# Mutating a minibinder against a Flavobacterium lipocalin-like protein

The target is a lipocalin-like domain-containing protein from Flavobacterium.

Target sequence: MKKLAVLLMSIGLFVSSCSSNDNNDNDNGGGKQDVSIIGKWELTKRGNILNGTELLLPITPEGGCSNDQIDFLENGNYKEIQYEYVNSKCKEYNNDGTWSKSNNILKNKDVLNNEFIYEILRLDETTLRLKITNGNDNTIYALTEYTRK

Starting binder sequence: MKDLKIEVEKGEDEDGNEYYEIEVSYGGKELLEAKRYVDDNISEKLKEAIDEILNSDIEDPVEVVALFIKKLQEL

Computed backbone of the complex, before any changes:
């Protein structure tokens, strides 16, 4: 029986992006509705960009734990719940912070003042796909995808 | 019978740039999603990679995903 661990550890190089492209305002007014990021999202896929290809793998939480989730609130706060399988139990970690969105750029800042800057690659009624732009040596996955709860 | 399915759809972003969206599934369960913008010879190389995987004797979905990732990296 083959193990799944190899596929979950895609060795992806962090794709550095120094793009400050903020003025590509495609005003396609009547044909495209702005979908709100507000609400609850479940982290369902993660991955990387490999040789120009966005690659996402479904997340199967260890021990049958819940998927991580994030709630973007209208007041500019977010509430994140992360789960970790430790000693045969699912431990819950609550992480709060603030968010702001400008065009396709999402900025999250946690309570420790760590800033996470994402490019929004997809946002519709069911899907939020993010590419981290300010990753570091600890960044394993450049791509994360959430499914609306 | 082989429950492996590779679906390829061509899309277009707001700027008119074409891309392929690729989903690999096994027995109705998604194993991998990929998106690649179309350039030069990518369409032919992608077809060749998909054909190689579909014509392989691989029965393990984990090995299929691993091989597909390898092929995508070679594009």
């Amino acid at each position: 029986m083959k193990k799944l661990a190899v596929l979950l550890m895609s060795i992806g190089l962090f794709v550095s992006s120094c793009s400050s492209n903020d003025n590509n305002d495609n005003d396609n007014g009547g044909g495209k509705q702005d979908v709100s990021i507000i609400g609850k999202w479940e982290l369902t896929k993660r991955g990387n960009i490999l040789n120009g290809t966005e690659l996402l793998l479904p997340i199967t939480p260890e021990g049958g734990c819940s998927n991580d989730q994030i709630d973007f609130l209208e007041n500019g706060n977010y509430k994140e719940i992360q789960y970790e399988y430790v000693n045969s139990k699912c431990k819950e970690y609550n992480n709060d912070g603030t968010w702001s969105k400008s065009n396709n750029i999402l900025k999250n800042k946690d309570v420790l003042n760590n800033e996470f800057i994402y490019e929004i690659l997809r946002l519709d009624e069911t899907t939020l796909r993010l590419k981290i732009t300010n990753g570091n040596d600890n960044t394993i996955y450049a791509l994360t995808e959430y499914t609306r709860k | 019978m082989k429950d492996l399915k590779i679906e390829v759809e061509k899309g277009e972003d707001e700027d008119g740039n074409e891309y392929y969206e690729i989903e690999v599934s096994y027995g109705g369960k998604e194993l991998l999603e990929a998106k690649r913008y179309v350039d030069d010879n990518i369409s032919e190389k992608l077809k060749e990679a998909i054909d190689e995987i579909l014509n392989s004797d691989i029965e393990d979905p984990v090995e299929v995903v691993a091989l597909f990732i390898k092929k995508l990296q070679e594009l």

All structures and binding effects here are computed rather than measured, and only experiments could confirm them.

Trial 1. K35Y makes the modelled interaction weaker. In the starting design, K35 on the binder's third strand forms a backbone hydrogen bond with target E54 and rests against that residue. Tyrosine could keep the backbone bond, but it removes a positive charge beside an acidic neighbour, which may matter. The variant has no reliable placement on the target, and the starting design remains the running best.

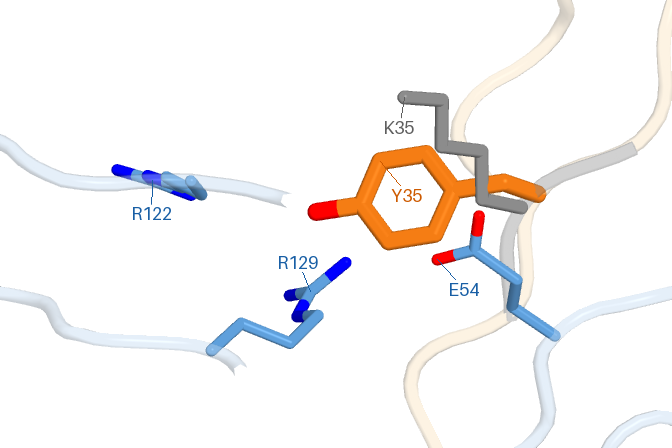
Binder mutation K35Y near target E54, R122 and R129, with the old side chain in gray, the new one in orange and target residues in blue. Here and below, any dashes link polar atoms that lie close in one sampled model; the text counts only contacts that most of the models share.

Trial 2. E30W/E33L/A34W is predicted to destabilize the complex severely. All three positions lie on the third strand. Binder E30 forms a salt bridge with target K45, E33 forms salt bridges with K45 and R129, and A34 only grazes target residues T53 to L55. The mutations erase these charge pairs and add two bulky rings. No dependable pose emerges, so lost attraction cannot be separated from crowding.

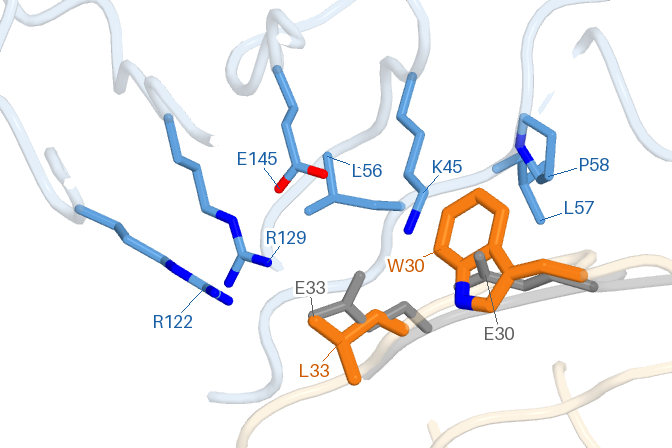
Binder mutations E33L and E30W, with target residues including K45, P58 and R129.

Trial 3. With E14Y/L32F/L75T, the modelled interaction gets much weaker. Binder L32, on the third strand, lies against target L55 and L57, whereas the loop residues E14 and L75 make only glancing contact. Phenylalanine may be too large for the space beside those leucines, but the binding arrangement becomes uncertain and any of the three mutations could be responsible.

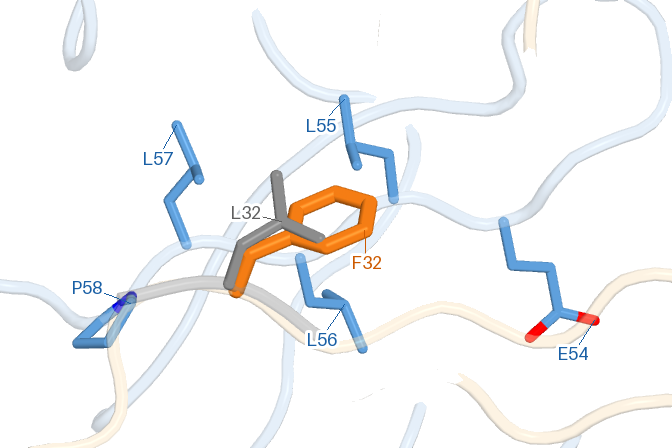
Binder mutation L32F beside the target stretch from E54 to P58.

Trial 4. L32A/K35F/R36M brings a large predicted loss of stability. Binder R36, also on the third strand, hydrogen bonds to target T53 and the backbone of N51 while lying against G52 and T53. Methionine cannot supply arginine's side-chain hydrogen bonds. The variant also shortens the binder's L32 and removes the charge of its K35, so the lack of a credible pose cannot be assigned to one position.

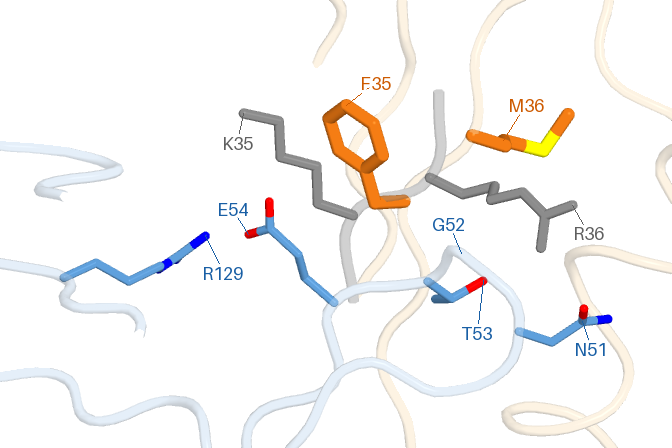
Binder mutations K35F and R36M, with target N51 to E54 and R129.

Trial 5. E30F/L32A/Y37I is predicted to stabilize the complex. Binder F30 gives up the salt bridge to target K45 and instead lies against K45 and P58, whose hydrocarbon portions can suit an aromatic ring. A32 now only brushes target L55 to L57, and position 37 has no lasting contact before or after. The binder shifts, bringing F68 on its second helix against target L55. The new nonpolar contacts may outweigh those lost, though no single mutation can be credited. All three enter the running best.

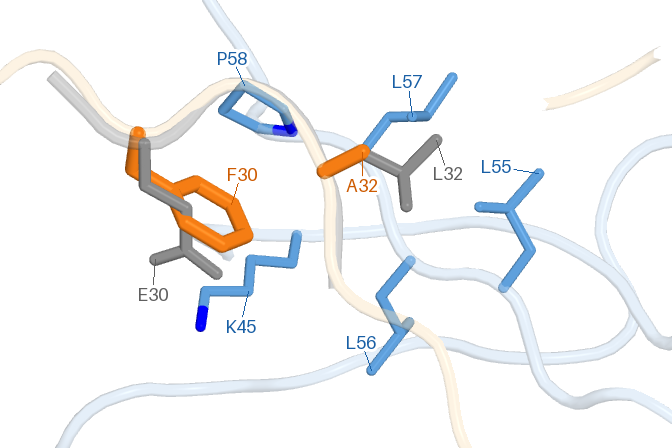
Binder mutations E30F and L32A, with target K45 and L55 to P58.

Trial 6. E33R sharply weakens the modelled interaction. Besides sharing a backbone hydrogen bond with target L56, binder E33 pairs with the positive K45 and R129, although it also sits near the negative E145. Arginine might suit E145, but it brings a positive charge to two basic residues. That repulsion is a plausible reason why the variant finds no convincing pose.

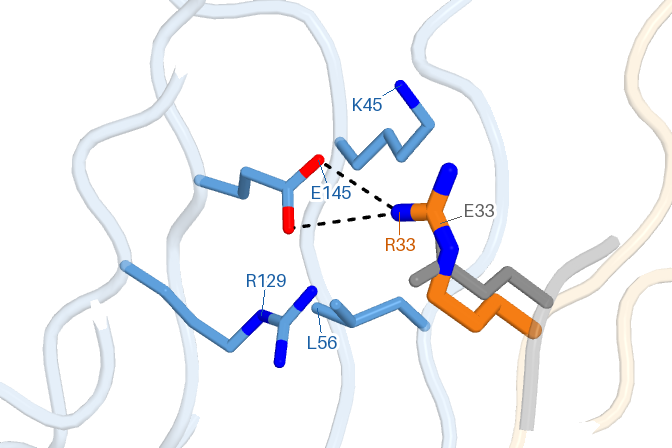
Binder mutation E33R among target K45, L56, R129 and E145.

Trial 7. For E7I/D13N/E14R, the predicted complex is far less stable. These binder residues sit on the first strand and the following loop, and none holds a persistent contact with the target. Removing three acids and adding a base makes the binder considerably more positive, which could affect its fold or its long-range electrostatics. The placement becomes unreliable, and direct contacts do not explain why.

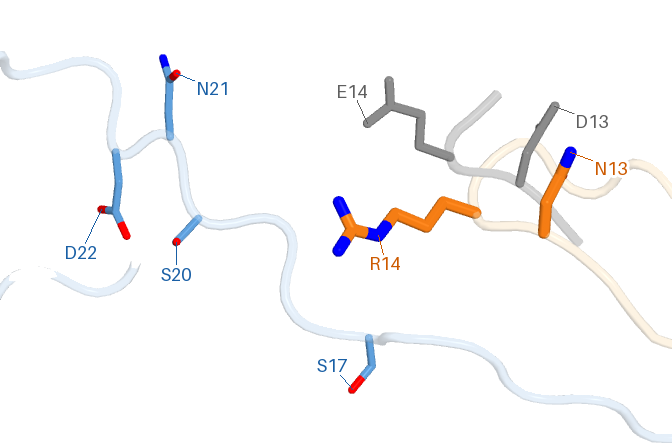
Binder mutations E14R and D13N, with target S17, S20, N21 and D22.

Trial 8. E12K/G16L/I53K also leaves the modelled interaction much weaker. The positions belong to the binder's first strand, second strand and first helix, all without steady target contacts. Replacing glycine restricts the backbone, and exchanging isoleucine for lysine could disturb the binder's internal packing. Both remain guesses, since the variant yields no trustworthy pose.

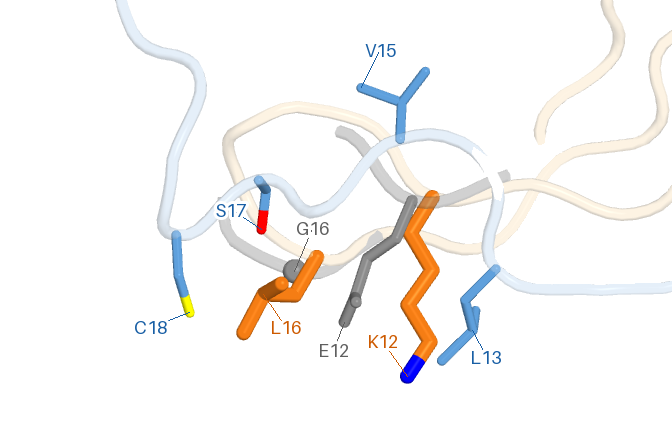
Binder mutations E12K and G16L, with target L13, V15, S17 and C18.

Trial 9. I53V makes the modelled interaction stronger. This position in the binder's first helix has no regular target contact with either side chain, yet the pose shifts. Valine keeps the branched, nonpolar character of isoleucine with one carbon fewer, and may let the binder settle differently. The contacts themselves offer no explanation. The mutation joins the running best.

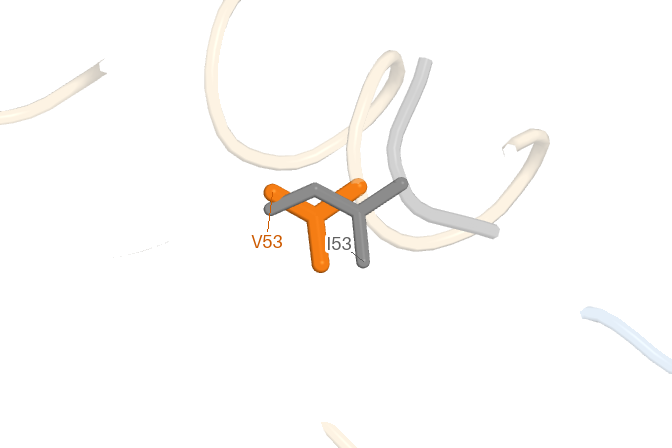
Binder mutation I53V, with no target residue near enough to be drawn.

Trial 10. A large destabilization is predicted for L4F/E12D/F68Y. Binder L4 and E12, on the first strand, have no sustained target contacts, while F68 rests on target L55. Tyrosine adds a hydroxyl at this nonpolar contact, which could be costly without a hydrogen-bonding partner. The larger ring at position 4 might also strain the fold. No reliable pose is available to distinguish these possibilities.

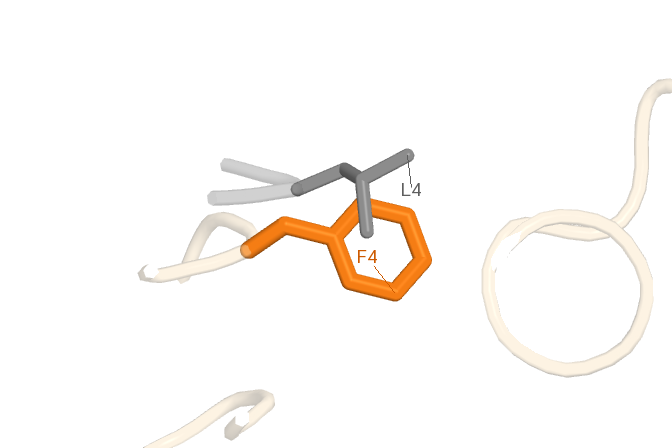
Binder mutation L4F, with no target residue close enough to appear.

Trial 11. K35Y/K70E/Q73K is predicted to destabilize the complex greatly. On the binder's second helix, K70 makes no steady target contact, but Q73 lies against target L50 and forms a hydrogen bond involving the backbone with N51. Lysine puts a charge beside that leucine, and the binder's position becomes uncertain. Because K35Y was unfavorable alone in trial 1, the result says little about the two helix mutations.

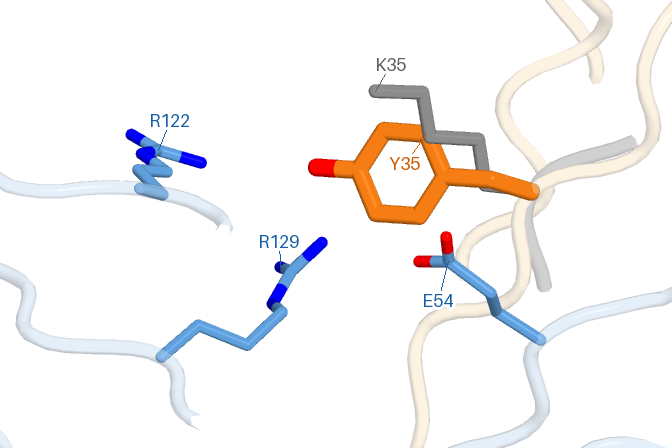
Binder mutation K35Y, with target E54, R122 and R129.

Trial 12. Under L31W, the modelled interaction gets far weaker. Binder L31, on the third strand, only skims target L57 and P58. A larger side chain might seem a way to extend such a light contact, but the tryptophan variant has no well-defined binding pose. The ring may crowd the interface or the binder's own structure.

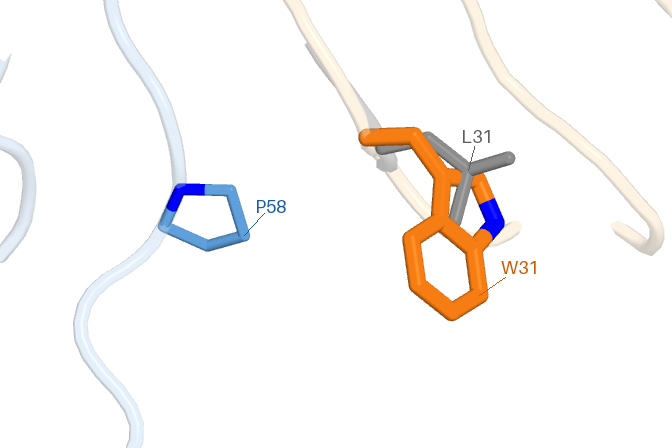
Binder mutation L31W near target P58.

Trial 13. K35Y, now alone on the running best, is predicted to destabilize the complex markedly. Here the binder adopts a shifted pose in which Y35 keeps the backbone hydrogen bond and packing with target E54, and also leans on R129 and hydrogen bonds to it. These added contacts do not explain the loss. Giving up lysine's charge near E54, or moving the binder to accommodate the ring, may cost more than they return.

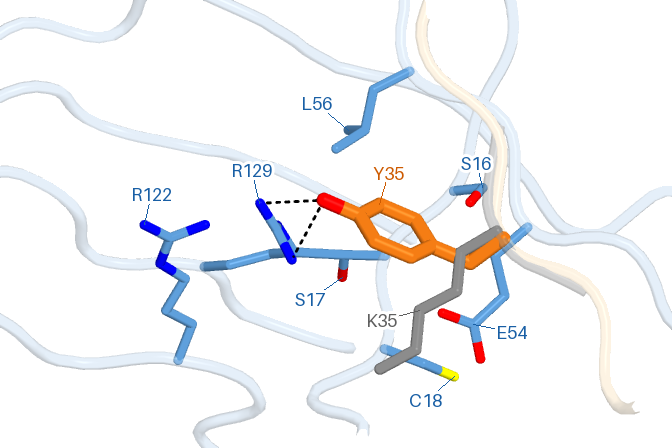
Binder mutation K35Y, with target residues including E54, L56, R122 and R129.

Trial 14. With E33Y, the modelled interaction gets stronger. The binder loses its salt bridges to target K45 and R129 but keeps the backbone hydrogen bond to L56. In a shifted pose, Y33 lies against L56 and R129 and hydrogen bonds to R129. A neutral ring with a hydroxyl plausibly suits this mixed surface: it avoids both glutamate's repulsion from target E145 and the repulsion arginine would meet from the basic residues. E33Y is carried into the running best.

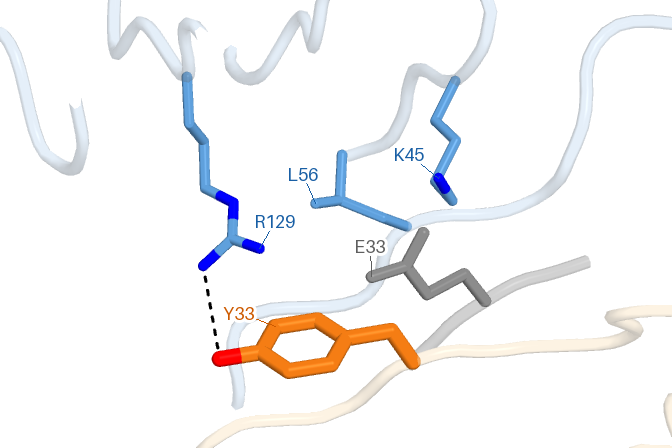
Binder mutation E33Y beside target K45, L56 and R129.

Trial 15. Adding K35Y to this design greatly weakens the modelled interaction. Binder K35 still pairs with target E54 through the backbone and rests against it, whereas the tyrosine variant has no dependable pose. Binder Y33 already engages target R129, so the two rings might compete. However, K35Y was also unfavorable without Y33, which points to a preference for lysine over tyrosine at this position.

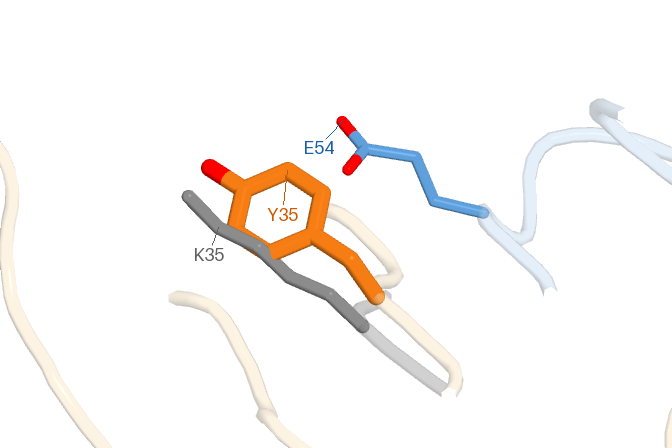
Binder mutation K35Y next to target E54.

Trial 16. L46Y leads to a much less stable predicted complex. Binder L46, in the first helix, has no lasting target contact, and tyrosine only just reaches target T53. The pose shifts and binder F30 gains contact with target L57, which does not account for the decline. The larger, more polar side chain may disrupt how the helix fits against the rest of the binder.

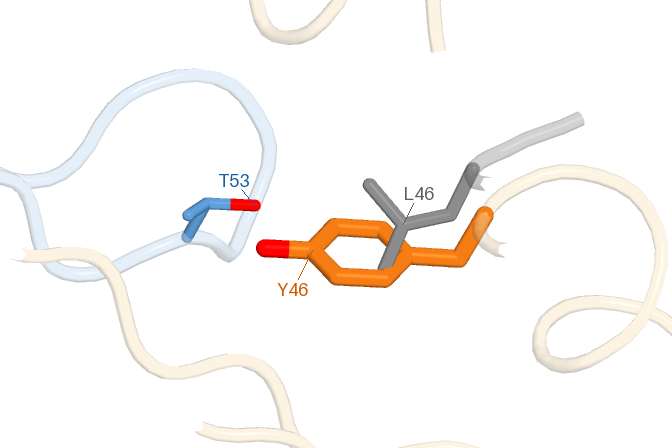
Binder mutation L46Y near target T53.

Trial 17. L75V is predicted to destabilize the complex substantially. The binder's terminal leucine lightly touches target N51 and T53, and the shorter valine loses that contact. As the pose shifts, binder F30 gains target L57, but R36 loses its hydrogen bond to the N51 backbone and its packing on G52, and L72 leaves T53. L75 may therefore help hold this end of the interface in place. The running best is unchanged.

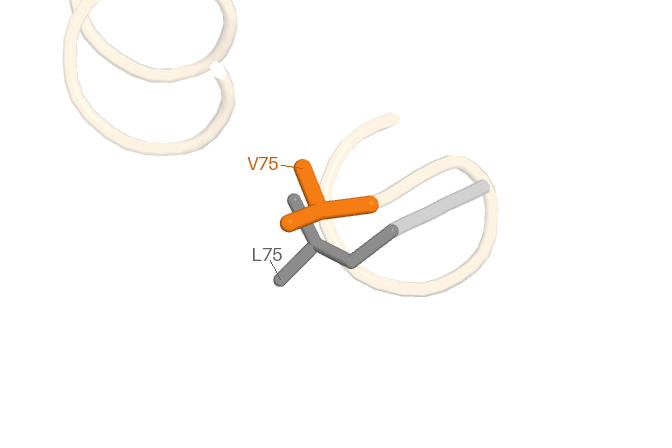
Binder mutation L75V, with no target residue near enough to be shown.

The overall best is the design from trial 14, which carries E30F/L32A/E33Y/Y37I/I53V. Its interface is modelled with confidence, and its predicted interaction is much stronger than that of the starting design.

Final binder sequence: MKDLKIEVEKGEDEDGNEYYEIEVSYGGKFLAYAKRIVDDNISEKLKEAIDEVLNSDIEDPVEVVALFIKKLQEL

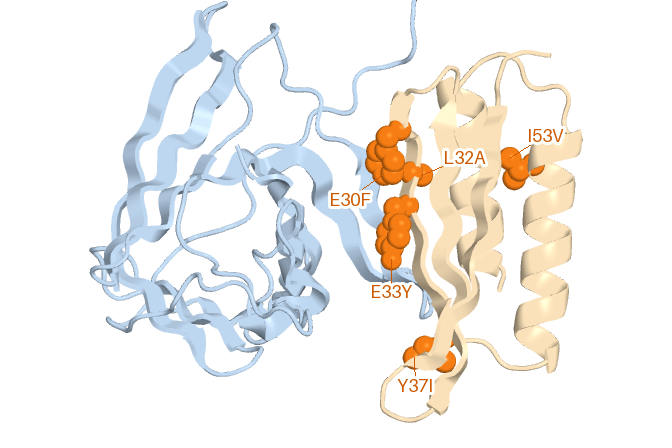
The whole final complex, with the target in pale blue, the binder in pale orange and side chains that differ from the start as orange spheres.

Against this target, the predictions favor a binder strand that pairs through the backbone at positions 33 and 35 with target L56 and E54. They prefer tyrosine at 33, against target L56 and R129, and lysine over tyrosine at 35. Phenylalanine at 30 covers target K45 and P58, though it was favored only together with A32 and I37. Binder R36 supplies hydrogen bonds to target N51 and T53. On the binder's second helix, nonpolar I69 and L72 meet target L55 and T53, while Q73 engages L50 and N51. At the margins and away from the interface, the predictions favor leucine at binder position 75 and valine at 53. They argue against arginine at 33, large aromatic rings at 31, 35 and 46, and shortening the terminal leucine to valine.